Nanobody changes against a Flavobacterium DUF4296 domain-containing protein

The target, a DUF4296 domain-containing protein from Flavobacterium, has this sequence: MKKGILLIAVLFVSWSCKKELVSKPEGLIDSEKMMAIMYDLSLLDALKYETISLKDSIKIDPSGYVFKKYQIDSLQFAQSNSYYAANYIVYKEMHDAVIKRLEDKKQVVDSLSRGN

The starting binder is a nanobody of 126 residues: QVQLQESGGGLVQAGGSLRLSCAASGSVDMSGLAGWYRQAPGKEREFVAGILGDIILGYADSVKGRFTISRDNAKNTVYLQMNSLKPEDTAVYYCAVDAPAFSFGGRSPLGDFDYWGQGTQVTVSS

Here is the predicted structure of the unmutated complex.
Amino acid sequence: MKKGILLIAVLFVSWSCKKELVSKPEGLIDSEKMMAIMYDLSLLDALKYETISLKDSIKIDPSGYVFKKYQIDSLQFAQSNSYYAANYIVYKEMHDAVIKRLEDKKQVVDSLSRGN
Amino acid sequence: QVQLQESGGGLVQAGGSLRLSCAASGSVDMSGLAGWYRQAPGKEREFVAGILGDIILGYADSVKGRFTISRDNAKNTVYLQMNSLKPEDTAVYYCAVDAPAFSFGGRSPLGDFDYWGQGTQVTVSS
């Protein structure tokens, strides 16, 4: 009985000590800009759109367009996302802020989705 | 302080054309979600067209094929080209821009867009 309690305590302590924070990437996108990027990506995804540029008559890749707009690349975005996702409380708050903003645009999204 | 200004409205005969412009004074980035809305007397404001940067998001069914939304990055200006105008298009036209500042202590959104213009009257005579 005492040996089993000691083993459980040792396992508990070992798990607590093994948690490491994800390293901050060199090109970390700050949280405000990251949320703006997440918003634009989520808005385009929610609209289920066919993308046509009036100037160029070419189909635009949503992720590629957004990354160009914010002057970032896919690696920088992925590393930043992993960094923020490592703290699930912060990451949830970021997503909740983006979702709330999208909900405020519900009338616009509904209007654009109809007939498309 | 953000100020959106519409221009290009006026009186036109049915079948005619108008081009509306929306420009911001100050530091508003017009590359966010932007749109055109209209409100006829005694009616609710209705969606007309939407754009995100250079991506056209869509049009109201009543204007598809006749109206075109666009943006000029160099002028930081959003446009609405209105062709084949009908008396039913008579309304005050508003531009709107969404330029959110995301922060954990930031402002609470109150409506569809952060900024609205003053409006420009479009009157189409039969």
């Amino acid at each position: 009985m005492k040996k089993g309690i000691l083993l459980i305590a040792v396992l508990f302590v070992s798990w607590s000590c093994k948690k490491e924070l994800v390293s901050k990437p060199e090109g970390l996108i700050d949280s405000e800009k990251m949320m703006a990027i997440m918003y634009d990506l989520s808005l385009l995804d929610a609209l289920k759109y066919e993308t046509i540029s009036l100037k160029d008559s070419i189909k635009i890749d949503p992720s590629g367009y957004v990354f160009k707009k914010y002057q970032i690349d896919s690696l920088q975005f992925a590393q930043s996302n992993s960094y923020y996702a490592a703290n699930y409380i912060v990451y949830k708050e970021m997503h909740d802020a983006v979702i709330k903003r999208l909900e405020d645009k519900k009338q616009v999204v509904d209007s654009l989705s109809r007939g498309n | 302080q953000v100020q959106l200004q519409e221009s290009g409205g006026g009186l036109v005969q049915a079948g005619g054309s108008l081009r509306l412009s929306c420009a911001a004074s100050g530091s508003v980035d017009m590359s966010g979600l932007a749109g055109w809305y209209r409100q006829a007397p005694g009616k609710e404001r209705e969606f007309v067209a939407g754009i995100l940067g250079d991506i056209i998001l869509g049009y109201a069914d009543s204007v598809k094929g006749r109206f075109t939304i666009s943006r000029d990055n160099a002028k930081n200006t959003v446009y609405l080209q209105m062709n084949s105008l009908k008396p039913e298009d008579t309304a005050v036209y508003y531009c709107a821009v969404d330029a959110p500042a995301f922060s954990f202590g930031g402002r609470s959104p109150l409506g569809d867009f952060d900024y609205w213009g003053q409006g420009t009257q479009v009157t189409v005579s039969s």

The site is mostly helical, mixing nonpolar residues such as Met35, Leu44 and Val108 with charged ones such as Arg101, Asp104 and Lys105. Numbering runs sequentially along each chain, without an antibody scheme. Nothing here is measured in a lab: structures and outcomes alike are computed. Each round changes the template, the best design so far, and is judged against it.

Round 1. Is the L33W/G50I/L57Y variant expected to keep, gain or lose binding?

Result: Likely to lose binding. In the template, CDR1's Leu33 rests on target Leu43 and Lys105, CDR2's Leu57 rests on target Leu47 and Leu112, and nearby Gly50 has no steady contact. All three side chains grow, perhaps crowding the interface, but the variant has no reliable pose in which to check.

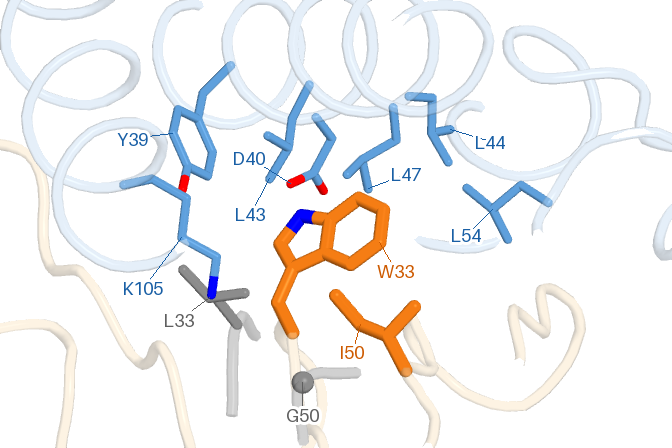
L33W and G50I near target Leu43, Leu47 and Lys105, with old side chains gray, new ones orange and target residues blue. Each close-up shows one of several predicted models, with close polar atoms joined by dashes; the text follows the consensus of the predictions, so the two can differ.

Round 2. If S31Y/G32M/F113R were made, would the binder lose grip?

Result: Yes, its predicted grip loosens. CDR1's Ser31 starts with a backbone hydrogen bond to target Lys69, which Gly32 grazes, while CDR3's Phe113 brushes target Lys105 and Val108. Bulk in CDR1 or a positive charge beside that lysine could be unwelcome, though the variant's placement is too uncertain to tell.

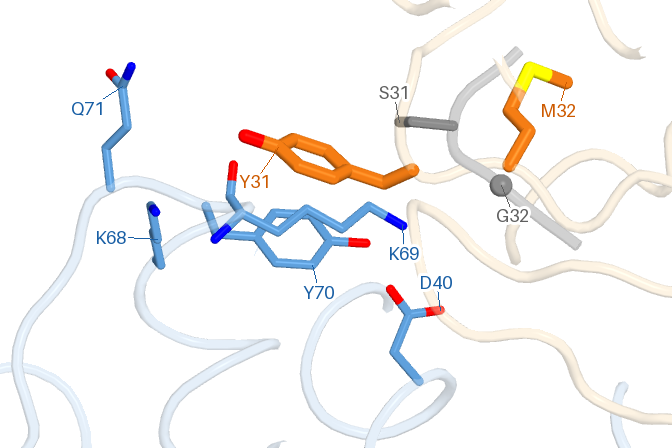
G32M and S31Y, laid onto the earlier pose, near target Lys68, Lys69 and Tyr70.

Round 3. Is P100G/F102L harmful or helpful?

Result: Harmful, according to the prediction. In CDR3, Pro100 has no steady contact, but Phe102 nestles among target Met35, Ala36, Tyr39, Ala97, Val98 and Arg101. No dependable pose emerges. Leucine may fill that hollow less well than a ring, and glycine may slacken the loop.

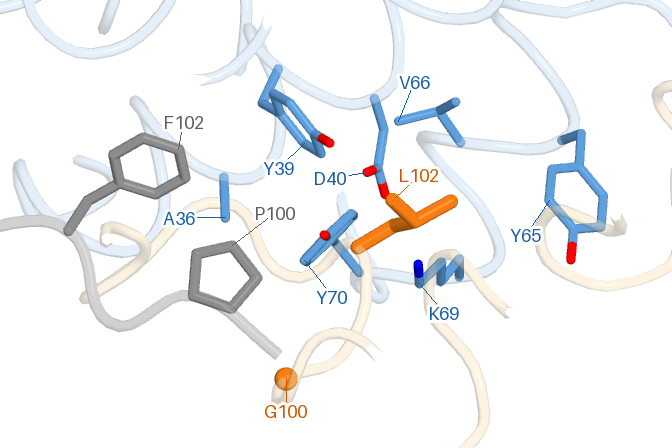
F102L and P100G, laid onto the earlier pose, with target Ala36, Tyr39 and Tyr65.

Round 4. Does L57Q/P109F leave binding unchanged?

Result: No, predicted binding goes down. Polar glutamine replaces the binder leucine lying on target Leu47 and Leu112, and CDR3 loses a proline with no steady contact. The variant cannot be placed with confidence. Together with round 1, this suggests that the patch prefers a compact nonpolar partner, although position 57 never changes alone.

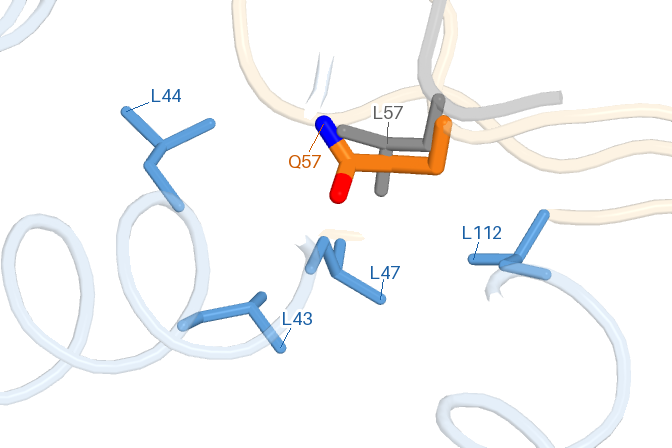
L57Q, laid onto the earlier pose, near target Leu47 and Leu112.

Round 5. Is S31G/L52E/I56G worth synthesizing for tighter binding?

Result: No, it is predicted to bind worse. CDR2's Leu52 sits against target Asp40 and Leu44 and makes a backbone hydrogen bond to Tyr65, so glutamate could bring acid against acid. Glycines also replace binder Ser31, bonded to target Lys69, and Ile56, which skims target Ile52. With no settled pose, the cause stays open.

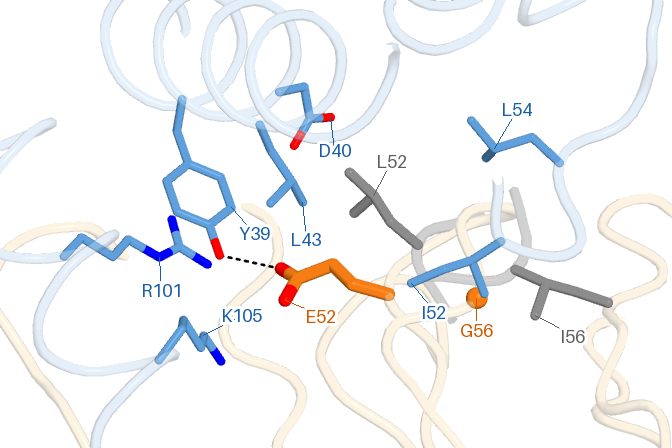
L52E and I56G with target Asp40, Leu43 and Ile52.

Round 6. Should we expect I55L/G105N/D112G to keep, gain or lose binding?

Result: Likely to gain binding, and it becomes the template. In CDR2, Leu55 keeps the isoleucine's contacts with target Leu44 and Tyr65, gives up Ile60, and adds a backbone hydrogen bond to Tyr65. In CDR3, position 105 still has no steady partner, and Gly112 keeps the aspartate's backbone bond to target Lys105. The new bond may help, but the changes share the credit.

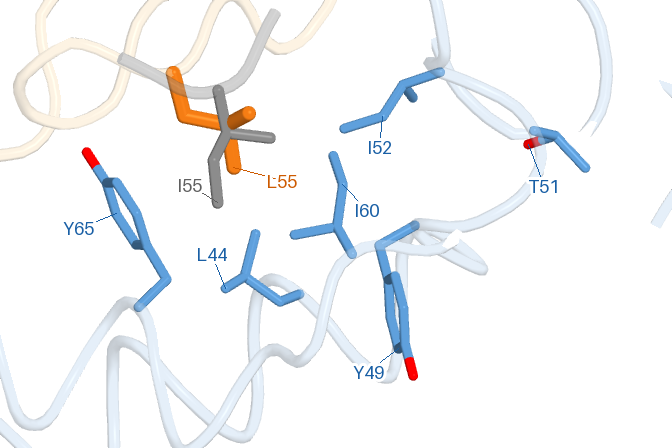
I55L among target Leu44, Tyr49, Ile60 and Tyr65.

Round 7. Would F102T/F104P loosen the binder's grip?

Result: Yes, the modelled grip loosens. CDR3's Phe102 lies against target Met35, Ala36, Tyr39 and Arg101, and Phe104 against Met35, Glu93 and Met94. Threonine only grazes target Lys33 and Ala36, and proline finds no steady contact. The pose shifts, and binder Phe47, Asp98 and Phe113 lose packing too, suggesting that the rings help seat the whole nanobody.

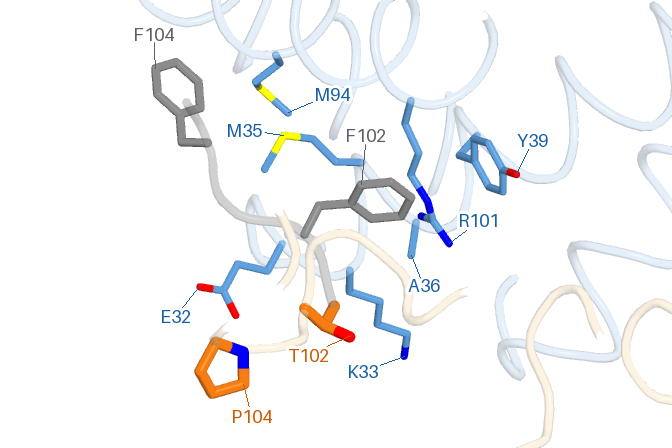
F102T and F104P with target Met35, Ala36, Tyr39 and Met94.

Round 8. Does L55G/S103Q harm or help?

Result: It harms predicted binding greatly. Glycine removes the CDR2 side chain that covers target Leu44 and Tyr65, while glutamine enlarges a CDR3 serine that only brushes target Met35 and Ala97. Lost nonpolar packing is a plausible cause, but there is no trustworthy pose to confirm it.

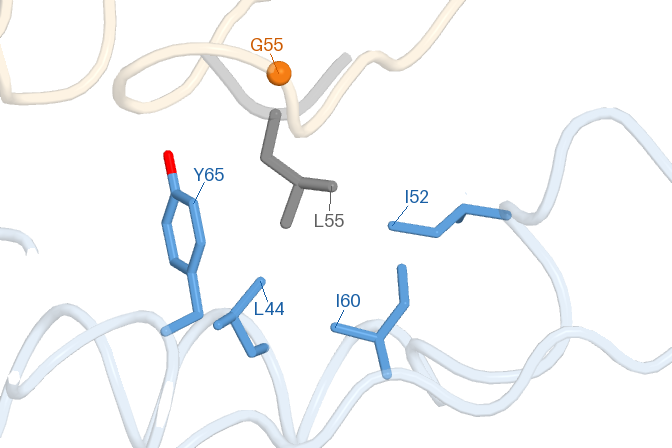
L55G, laid onto the earlier pose, near target Leu44, Ile60 and Tyr65.

Round 9. Is binding unchanged by G106R/P109G?

Result: Yes, predicted binding is about the same, and the template stays. CDR3's Gly106 skims target Ala97 and Lys100, whereas arginine there approaches the like charge of target Arg101. Pro109 brushes target Arg101 and Asp104, and its replacement only Asp104. Either these changes matter little or their effects cancel.

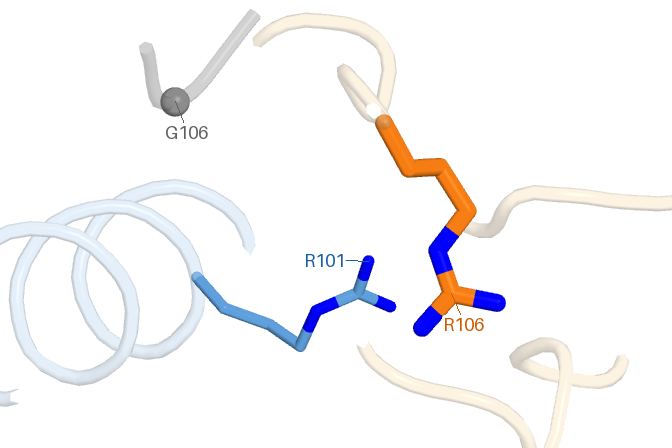
G106R near target Arg101, with the old binder laid onto the new pose.

Round 10. For tighter binding, is G106R/F113W worth making?

Result: Yes, the prediction favors it, and both changes enter the template. Binder Arg106 again approaches target Arg101. Also in CDR3, Trp113 lies on target Lys105, where phenylalanine reached both Lys105 and Val108. The contacts do not explain the gain. Round 9 points toward the tryptophan, whose broad ring could suit lysine's hydrocarbon stem, but does not isolate it.

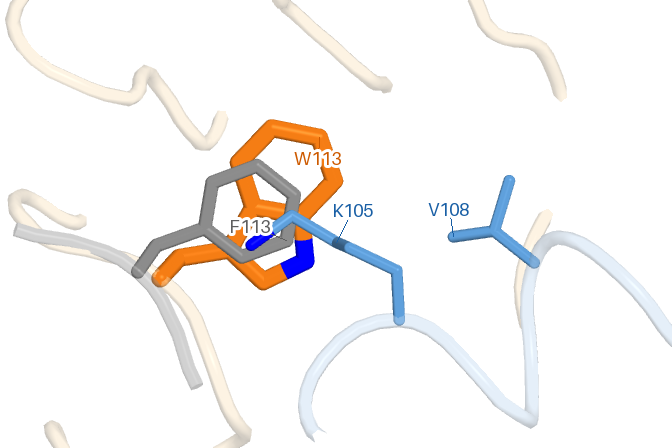
F113W beside target Lys105 and Val108.

Round 11. Will D54Y/S108K keep, gain or lose binding?

Result: Likely to lose a great deal. CDR2's Asp54 makes a backbone hydrogen bond to target Tyr65, which the new tyrosine merely grazes. CDR3's Lys108, like the serine before it, only skims target Asp104 and forms no salt bridge. Binder Leu57 and Trp113 gain packing on target Leu112 and Val108, respectively, but perhaps the lost bond matters more.

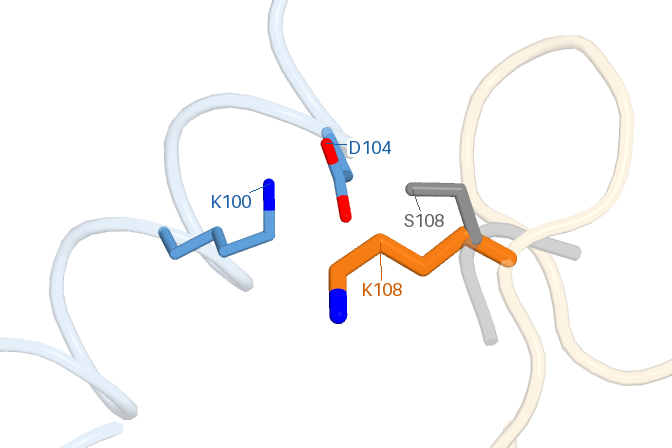
S108K near target Lys100 and Asp104.

Round 12. If G58Y/W113F were made, would the grip weaken?

Result: Yes, it is predicted to weaken. CDR2's Gly58 only brushes target Leu112, while tyrosine settles on Ser111 and Leu112. Phe113 keeps target Lys105 and regains Val108, and binder Asp98 gains a hydrogen bond to target Tyr39. However, binder Leu55 and Ile56 lose hold of target Tyr49, and Lys64 loses its bond to the backbone of target Gly115. Local gains may come at a cost elsewhere.

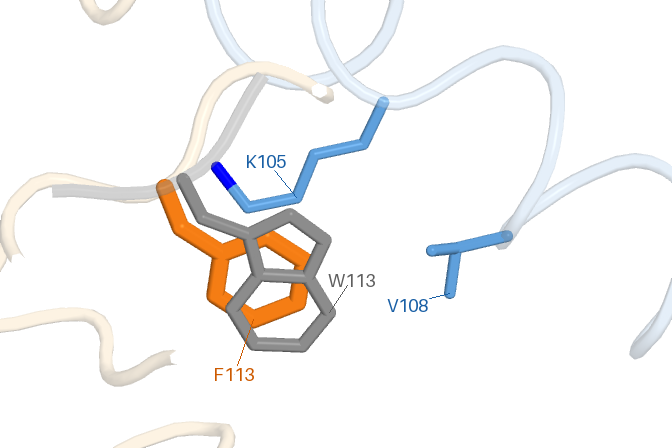
W113F beside target Lys105 and Val108.

Round 13. Is R107P/S108P/W113F harmful or helpful?

Result: Harmful, as modelled. In CDR3, position 107 has no steady contact before or after, and Pro108 grazes target Lys100 as well as the serine's Asp104. Phe113 again adds target Val108 and Leu57 gains target Leu112, but Phe102 slips off target Val98. Adjacent prolines may distort the loop. Both variants that restore Phe113 fare worse, which is consistent with a preference for tryptophan.

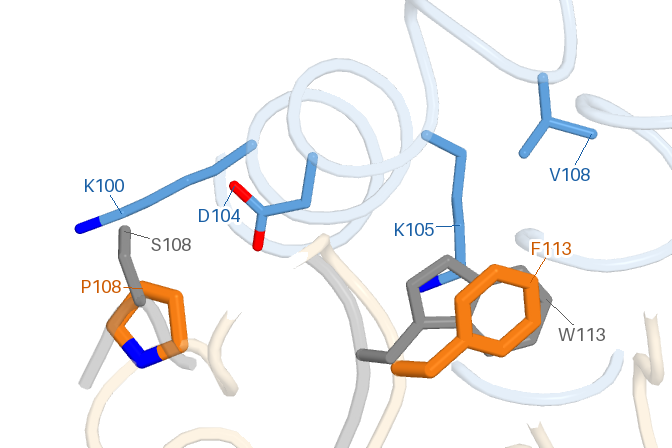
W113F and S108P with target Lys100, Asp104, Lys105 and Val108.

Round 14. Does G111T/D114S leave binding as it is?

Result: No, predicted binding falls sharply. CDR3's Asp114 forms a salt bridge with target Arg101, which the short, neutral serine hardly reaches. Thr111 skims target Asp104 just as glycine does. Binder Arg106 no longer crowds target Arg101, yet any relief is insufficient. The missing salt bridge is the likeliest cause, though threonine could also strain the loop.

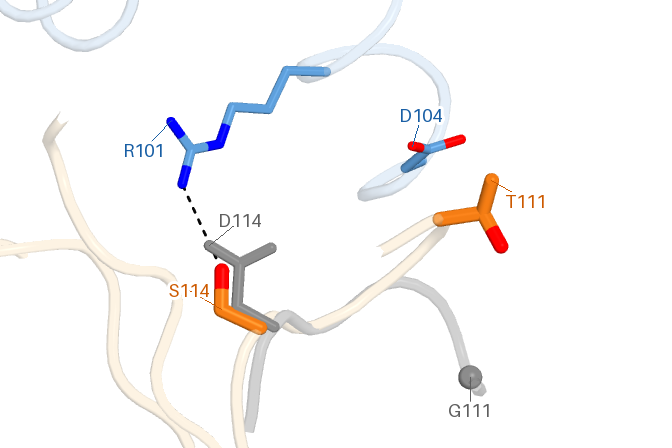
G111T and D114S near target Arg101 and Asp104, with the old binder laid onto the new pose.

Round 15. Would G58E/F102H/G112T be worth synthesizing for a tighter hold?

Result: No, it is expected to bind far worse, and it has no credible pose. Glutamate puts charge on CDR2 beside target Leu112, and threonine replaces the CDR3 glycine whose backbone bonds to target Lys105. Histidine brings a smaller, more polar ring to the hollow around target Met35, Ala36 and Val98. Leucine, threonine and histidine at binder position 102 all appear in weaker variants, suggesting that this hollow wants a large nonpolar ring.

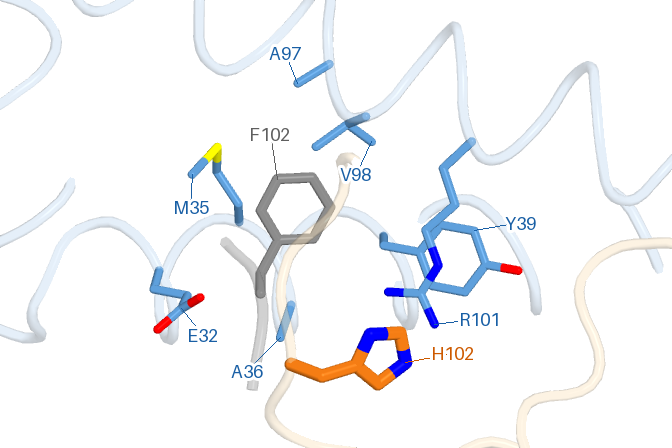
F102H among target Met35, Ala36, Tyr39, Val98 and Arg101.

Round 16. Is A99D/A101R expected to keep, gain or lose binding?

Result: Likely to gain binding, so it becomes the template. Both CDR3 alanines only graze target Arg101, whereas binder Asp99 and Arg101 each make a backbone hydrogen bond to it. Since oppositely charged residues make the same kind of contact, the gain may come from how the loop's backbone is presented.

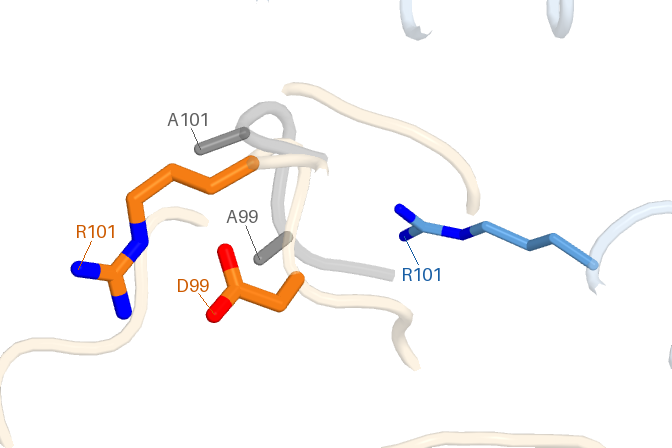
A99D and A101R beside target Arg101.

Round 17. Would the binder lose grip with G58S/S103G?

Result: Yes, the computed grip loosens. CDR2's Ser58 goes beyond glycine's light contact, bonding to the backbone of target Leu112 and resting on Gly115 and Asn116, and Leu57 gains target Leu112. CDR3's Gly103 loses the serine's slight contact with target Glu32 and Met35. Meanwhile, binder Phe47 leaves target Val108, Phe104 leaves target Glu93, and binder Arg101 loses its backbone bond. As in round 12, new contacts at position 58 seem not to repay losses elsewhere.

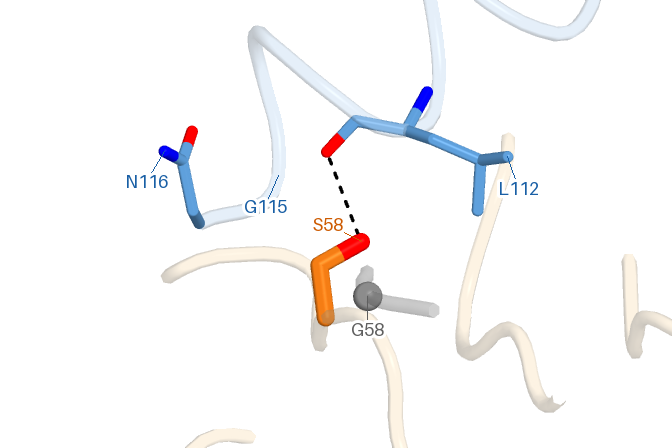
G58S near target Leu112, Gly115 and Asn116.

The best design comes from round 16 and carries I55L/A99D/A101R/G105N/G106R/D112G/F113W. It is predicted to bind far better than the start, with moderate confidence in its interface. Its sequence is: QVQLQESGGGLVQAGGSLRLSCAASGSVDMSGLAGWYRQAPGKEREFVAGILGDLILGYADSVKGRFTISRDNAKNTVYLQMNSLKPEDTAVYYCAVDDPRFSFNRRSPLGGWDYWGQGTQVTVSS

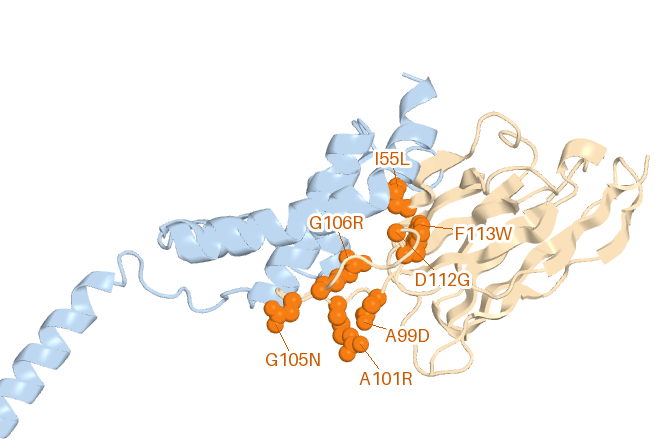
The whole final complex, with the target pale blue, the binder pale orange and the side chains that differ from the start as orange spheres.

What does this target want from a binder? Because the changes come in groups, each preference is an inference. The predictions favor phenylalanines at binder positions 102 and 104, against the surface around target Met35, and tryptophan at 113, on target Lys105 and Val108. They favor leucines at 33, 52, 55 and 57 over the patch formed by target Leu43, Leu44, Leu47 and Tyr65, while framework Phe47 covers target Val108, Ser111 and Leu112.

Around that packing, they favor acids at binder positions 98 and 114, paired with target Lys105 and Arg101, respectively. They also favor keeping the backbone bonds from CDR2 to target Tyr49 and Tyr65, from binder 99 and 101 to target Arg101, and from Gly112 to target Lys105. Binder Arg106 is tolerated near positive charges, perhaps because it pairs with target Asp104 in the best design. The predictions argue against shrinking the aromatic anchors, making the leucines polar or bulky, replacing Asp54 or Asp114, and building out from Gly58 at the expense of established contacts.